The target is the Flp pilus assembly ATPase CpaF from an unclassified Microbacterium, possibly just one domain of it.

Target sequence: MMMSVDVPDPDVDAGQVIVSLTVFSADPIDQLASFGTERAAGESEHRYSLGTITFDQPDWNARIDQLESALDTLLDFLDPLPEAVLHAEGTVVRIFMTLPRGAETISARLVRRLANLNVTLWIDT

Starting nanobody, numbered sequentially along the chain: QVQLAESGGGLVQAGGSLRLSCAASGRTDSIIAMGWFRQAPGKERDFVAGIRLSDGATYYADSVKGRFTITRDNYKNTLYLQMDSLKPEDTAVYYCKGTVYDSSSGRGYKVWGQGTLVTVSS

The two are predicted to dock like this:
Amino acid sequence: MMMSVDVPDPDVDAGQVIVSLTVFSADPIDQLASFGTERAAGESEHRYSLGTITFDQPDWNARIDQLESALDTLLDFLDPLPEAVLHAEGTVVRIFMTLPRGAETISARLVRRLANLNVTLWIDT
Amino acid sequence: QVQLAESGGGLVQAGGSLRLSCAASGRTDSIIAMGWFRQAPGKERDFVAGIRLSDGATYYADSVKGRFTITRDNYKNTLYLQMDSLKPEDTAVYYCKGTVYDSSSGRGYKVWGQGTLVTVSS
Repeated sequence: MMMSVDVPDPDVDAGQVIVSLTVFSADPIDQLASFGTERAAGESEHRYSLGTITFDQPDWNARIDQLESALDTLLDFLDPLPEAVLHAEGTVVRIFMTLPRGAETISARLVRRLANLNVTLWIDT
Repeated sequence: QVQLAESGGGLVQAGGSLRLSCAASGRTDSIIAMGWFRQAPGKERDFVAGIRLSDGATYYADSVKGRFTITRDNYKNTLYLQMDSLKPEDTAVYYCKGTVYDSSSGRGYKVWGQGTLVTVSS
């Protein structure tokens, strides 16, 4: 089975990546008050949009590095949150990712950082 | 590339005020957030205040909220930290941080200044 294919795949070669960092919380988070978004009718959760990075990189090898850099950069917005808030029962810290179809790599270092910050990933291809 | 230079540190008595400055130079249009951190002797570097450059949203550590004010002068590419009602526990080396992401190149990194010492005496 071919592990790496140089022949273009239209979905992979589209190259667009969108990543965003959002915090959902049952209770207000005072440290994030300025990031709050309007709650939709019927929603019980507070939503805080911390940042979004978009880039277009059709070269898979370069995209791996750019994705890691983008994720690492977004996580800086969690700096104001104490560990107790990050791990609170009613708090969900989530990165939403829209990726080109195909494979992507997330380094062990970044996986460890995500775990330490209690970050979940939601991936849409 | 982005470079940061802090100034304004010094010795001040408790209850006093001090304003720190952080001048940004280089490719400053790629900065997405700026902030202040501090490190007291024997402790880890702690977050103080930050600003998201896209919309100017500011955020503060609980320990400084109401006493410190972060602002940015876009014309001078300078970040300020106005520190009022200073306490001895505010004594630390203060660092300016820039979070840089250039979406066209996909390059992101963190930039730190050299630090400026603030000493608050009782």

All structures and binding outcomes here are computational predictions, and none has been measured.

What happens with Y101W? The binder's Y101, in CDR3, rests against target residues I53, A70 and T73, where a strand meets a helix.

Result: The variant outperforms the starting design in silico by a wide margin and becomes the incumbent. W101 keeps I53 and A70 and adds the target's F55 and S69, while T73 recedes in this model. The larger indole ring probably covers more of the mostly nonpolar surface between strand and helix.

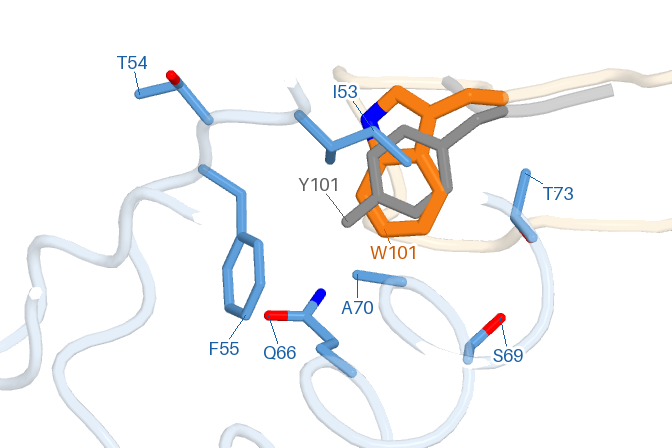
Y101W near target I53, F55, S69, A70 and T73, with the old side chain gray, the new one orange and target residues blue. In every panel, a dashed line is a polar contact in that particular model; the text goes by what most predictions agree on, which may be fewer bonds.

How does S105A fare? This CDR3 serine hydrogen-bonds to the target's Q66 through its backbone.

Result: The variant ties with the incumbent in silico and is not kept. A105 only grazes Q66, so neither the hydrogen bond nor the serine hydroxyl seems to matter much.

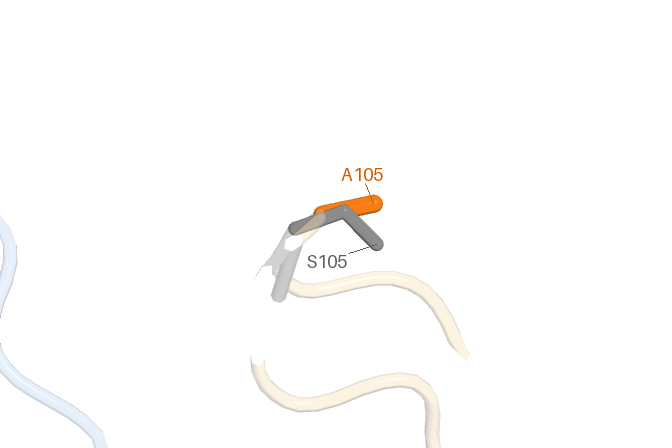
S105A, with no target residue close enough to be drawn.

What does I32V do? In CDR1, I32 lies against the target's helical F77.

Result: It underperforms in silico, and isoleucine stays. Valine, one carbon shorter, hardly reaches F77 in this model. The loss of nonpolar contact may explain the decline, though it need not occur in every sequence background.

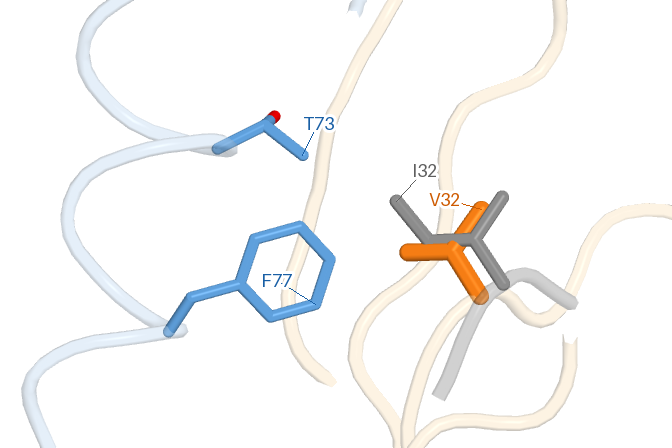
I32V beside target T73 and F77.

What follows from the CDR3 pair K97R/Y109K? The binder's K97 forms salt bridges with target D76 and D79, while its Y109 only brushes target T73.

Result: The pair underperforms heavily in silico and is discarded. The binder cannot be placed reliably, so there are no new contacts to interpret. Arginine preserves the charge but may fit the aspartates poorly, or losing the tyrosine may unsettle the loop. The two effects cannot be separated.

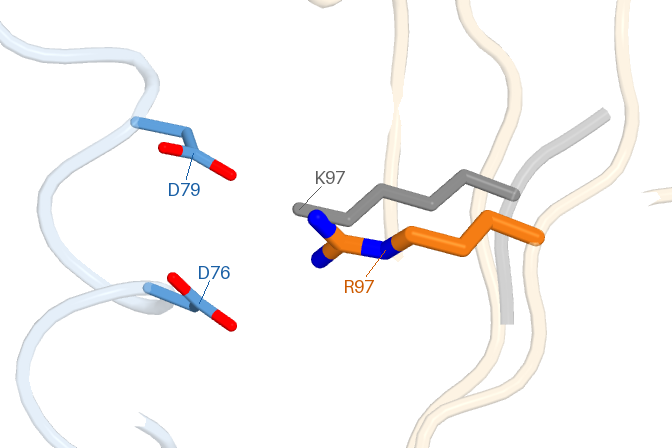
K97R with target D76 and D79.

How does T58V compare with the incumbent? T58, in CDR2, makes a backbone hydrogen bond to the target's S34.

Result: The two are level in silico, and threonine stays. V58 makes the same bond, as might be expected when a side chain of similar shape is swapped in and the backbone does the bonding.

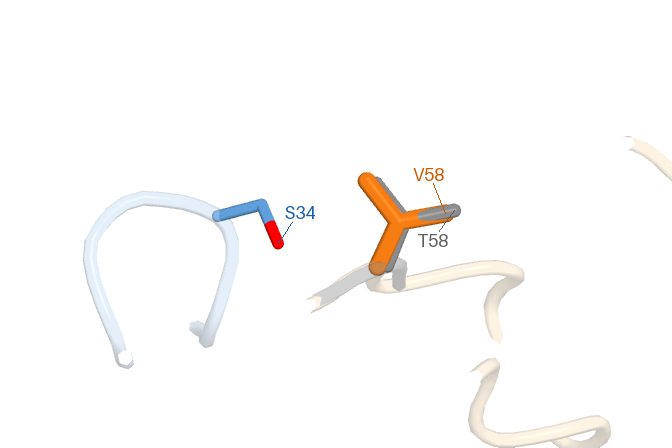
T58V next to target S34.

What is the effect of W101V? The incumbent's tryptophan contacts target I53, F55, S69 and A70.

Result: This variant underperforms by a large margin in silico, and W101 remains. No dependable binding arrangement emerges. Valine is nonpolar too, but is probably much too small to span the patch an aromatic ring covers.

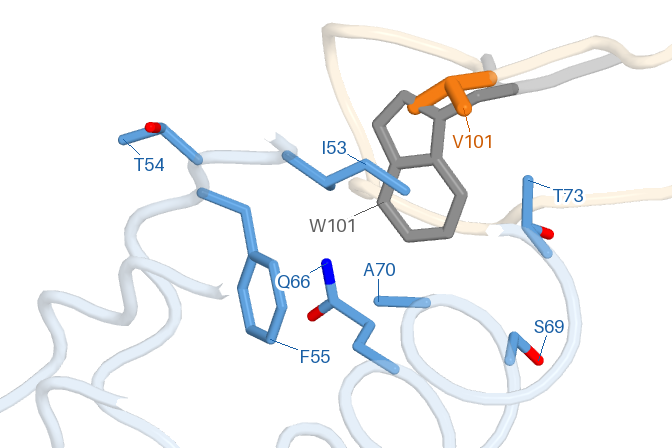
W101V among target I53, F55, S69, A70 and T73.

And W101R/S105T? These substitutions replace the ring lying on target I53, F55, S69 and A70, and the serine whose backbone bonds to target Q66.

Result: The variant sharply underperforms in silico and is dropped, with its position on the target left uncertain. A charged, flexible arginine is plausibly a poor match for the nonpolar patch, but this pair alone cannot assign blame.

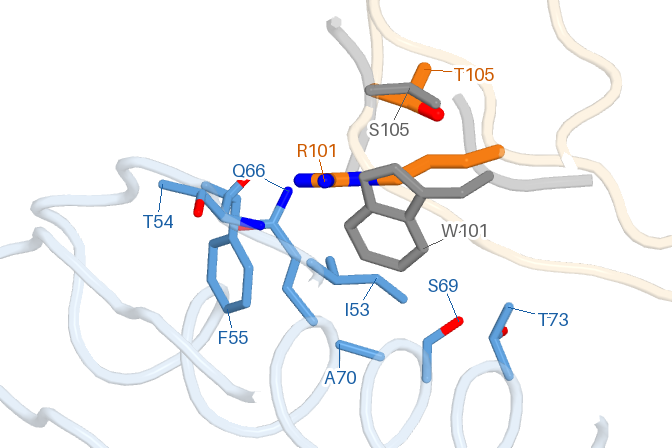
W101R/S105T laid onto the earlier design's pose, near target I53, F55, Q66, S69 and A70.

What does S105T do by itself? Again the residue replaced is the CDR3 serine with a backbone bond to target Q66.

Result: In silico it matches the incumbent, which stays. T105 has only marginal contact with Q66, as alanine did. Since threonine is tolerated alone, W101R is the likely cause of the preceding loss.

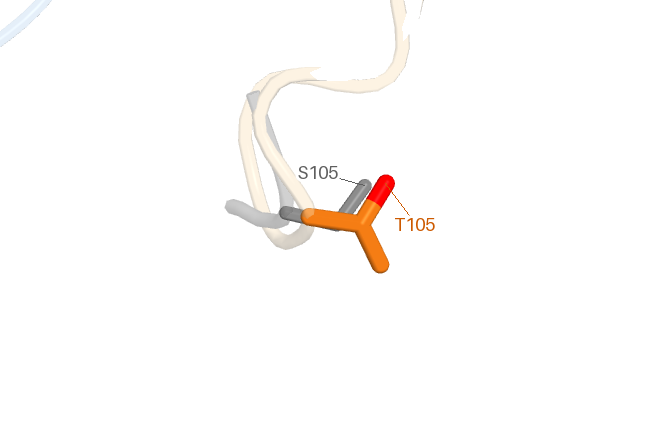
S105T, with no target residue within drawing range.

What comes of G106N? This CDR3 glycine has no side chain and only skims the target's Q66 and S69.

Result: The variant outperforms the incumbent in silico and replaces it. N106 lies against target F55 and Q66 and hydrogen-bonds to Q66. A small amide appears to suit this spot, filling space beside the aromatic ring while offering glutamine a polar partner.

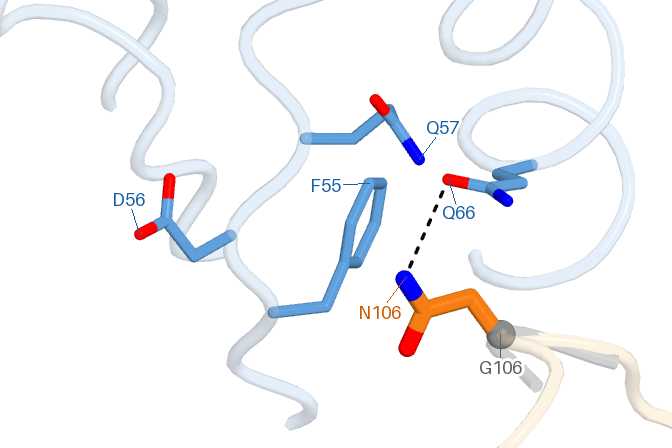
G106N with target F55, D56, Q57 and Q66.

How does Y59F/G108R perform? The binder's Y59, in CDR2, contacts target F35 and P80, and its G108, in CDR3, makes a backbone hydrogen bond to target S69.

Result: It underperforms severely in silico and is set aside. The prediction settles on no trustworthy complex. Y59F removes just a hydroxyl, whereas G108R puts a long, charged side chain where the loop runs close to the target helix. Crowding at 108 is therefore a reasonable guess, although neither substitution is tested alone.

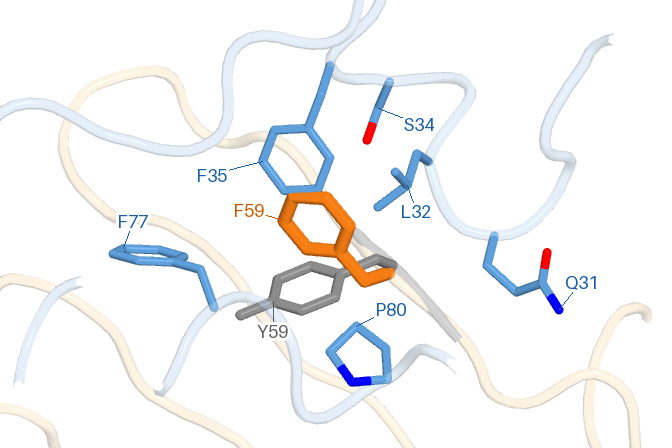
Y59F laid onto the earlier design's pose, near target Q31, S34, F35, F77 and P80.

What about T99N? In the present incumbent, this CDR3 threonine sits only loosely against target T73 and D76.

Result: Performance in silico is essentially unchanged, so T99 stays. N99 makes only glancing contact with D76, and the salt bridge from binder K97 to target D76 disappears. That bridge may be dispensable while other charge pairs remain.

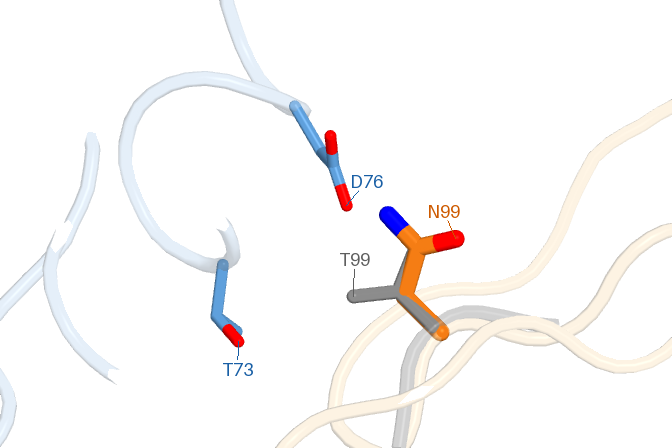
T99N beside target T73 and D76.

What does R107K change? The binder's R107, in CDR3, makes faint contact with target D65 and S69.

Result: The variant is on a par with the incumbent in silico and is not adopted. K107 just brushes S69. Both side chains are positive and neither engages the target firmly, which probably makes them interchangeable.

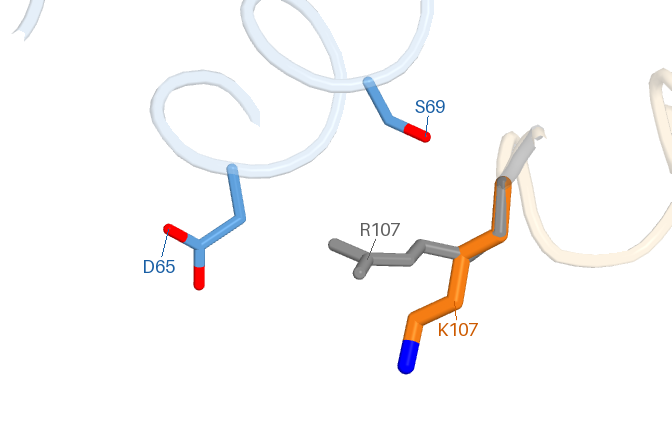
R107K near target D65 and S69.

Where does Y59A/S105Q stand? The CDR2 tyrosine rests on target F35 and P80, and the CDR3 serine bonds to target Q66 through its backbone.

Result: The pair outperforms the incumbent in silico, and both substitutions are carried forward. A59 keeps P80 but gives up F35, and Q105 scarcely meets Q66. These thinner contacts do not explain the gain, and neither substitution can be credited alone. The aromatic ring at 59 evidently can be spared here, which adds to the suspicion that G108R caused the earlier loss.

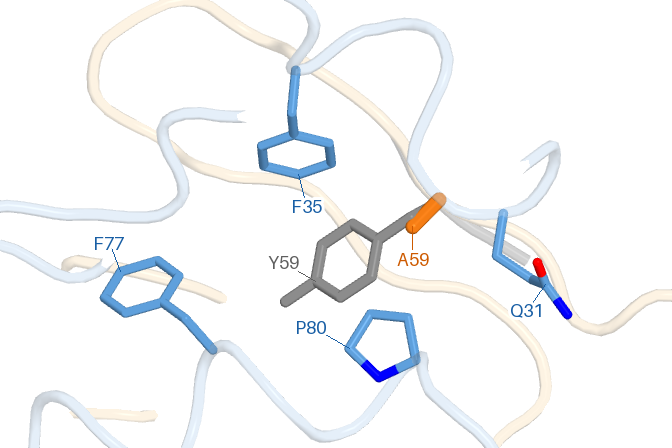
Y59A with target Q31, F35, F77 and P80.

How does I32V behave in this new background? The binder's I32 still lies against target F77.

Result: This time it holds even with the incumbent in silico, and isoleucine is retained. V32 now maintains the F77 contact. Taken together, the two valine variants suggest that reaching F77 is what counts, and that the shorter side chain does so less reliably.

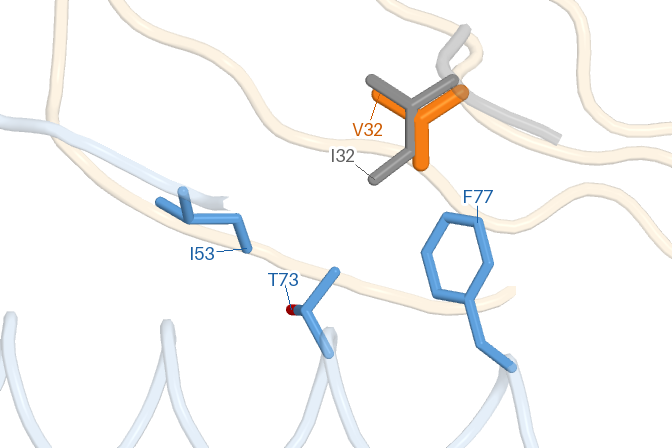
I32V near target I53, T73 and F77.

What is the outcome of A59S/R107K? The binder's A59 contacts target P80, while its R107 lightly touches target S69.

Result: The variant neither outperforms nor underperforms appreciably in silico, and the incumbent stands. S59 still meets P80, and K107 stays at the fringe of S69. Both substitutions are conservative and seem to leave the interface much as it was.

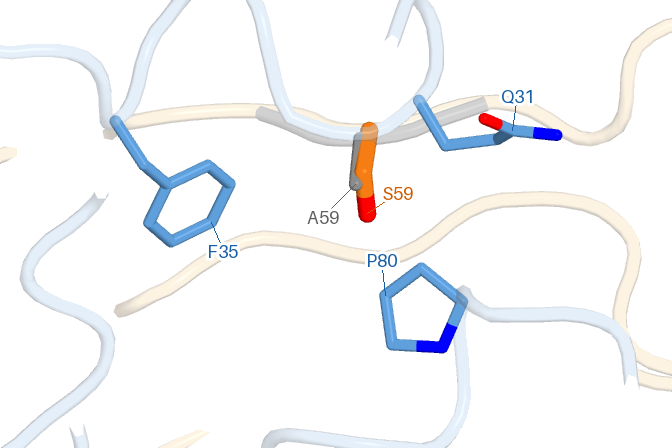
A59S with target Q31, F35 and P80.

What happens with V100P? V100 sits in CDR3 between T99 and W101 and has only slight contact with target T73.

Result: It underperforms in silico and is not kept. P100 has no consistent contact with the target, and its neighbours suffer: T99 loses its hydrogen bond and packing with target D76, and W101 loses target F55. Proline restricts the backbone and lacks an amide hydrogen, so it probably distorts the stretch that positions them.

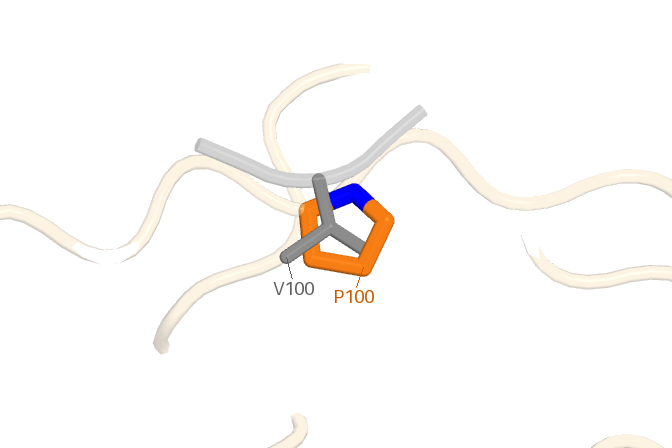
V100P, with no target residue near enough to be shown.

The best design overall carries Y59A/Y101W/S105Q/G106N. It far outperforms the starting nanobody in silico, and its interface is predicted with confidence.

Final sequence: QVQLAESGGGLVQAGGSLRLSCAASGRTDSIIAMGWFRQAPGKERDFVAGIRLSDGATAYADSVKGRFTITRDNYKNTLYLQMDSLKPEDTAVYYCKGTVWDSSQNRGYKVWGQGTLVTVSS

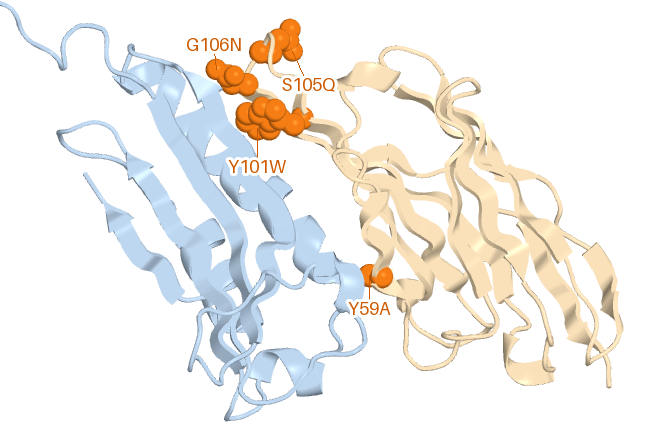
The whole final complex, with the target pale blue, the binder pale orange and the side chains that differ from the start as orange spheres.

The predictions favor, above all, a large aromatic side chain at binder position 101, covering target I53, F55, S69, A70 and T73. Tryptophan does best among the residues tried. Nearby, they favor asparagine over glycine at 106, where it meets target F55 and Q66, while the backbone of binder G108 bonds to target S69.

Further along the helix, the modelled interface pairs target D76 and D79 with positive and polar groups. Binder K97 bridges both, and K110 and T99 engage D76, although K110 also lies near the like charge of target R113. Binder framework residues F37 and F47 rest against D79, with F47 also reaching target P80.

The target's F77 is met by the binder's nonpolar I32 and A33, with isoleucine the safer choice at 32. Binder R52 lies against target F35 and F77 and bonds to the backbone of S49 and L50. At the edge, binder A57 and T58 engage target S34, and binder D62 and K65 bond to target Q31 and D30, respectively. Of these, only 32 and 58 were varied. A small residue suffices at binder position 59, and positions 58, 105 and 107 tolerate modest changes.

The predictions argue against a small or charged residue at 101 and proline at 100. They also give reason for caution with K97R, Y109K and G108R, though each was seen only alongside another substitution.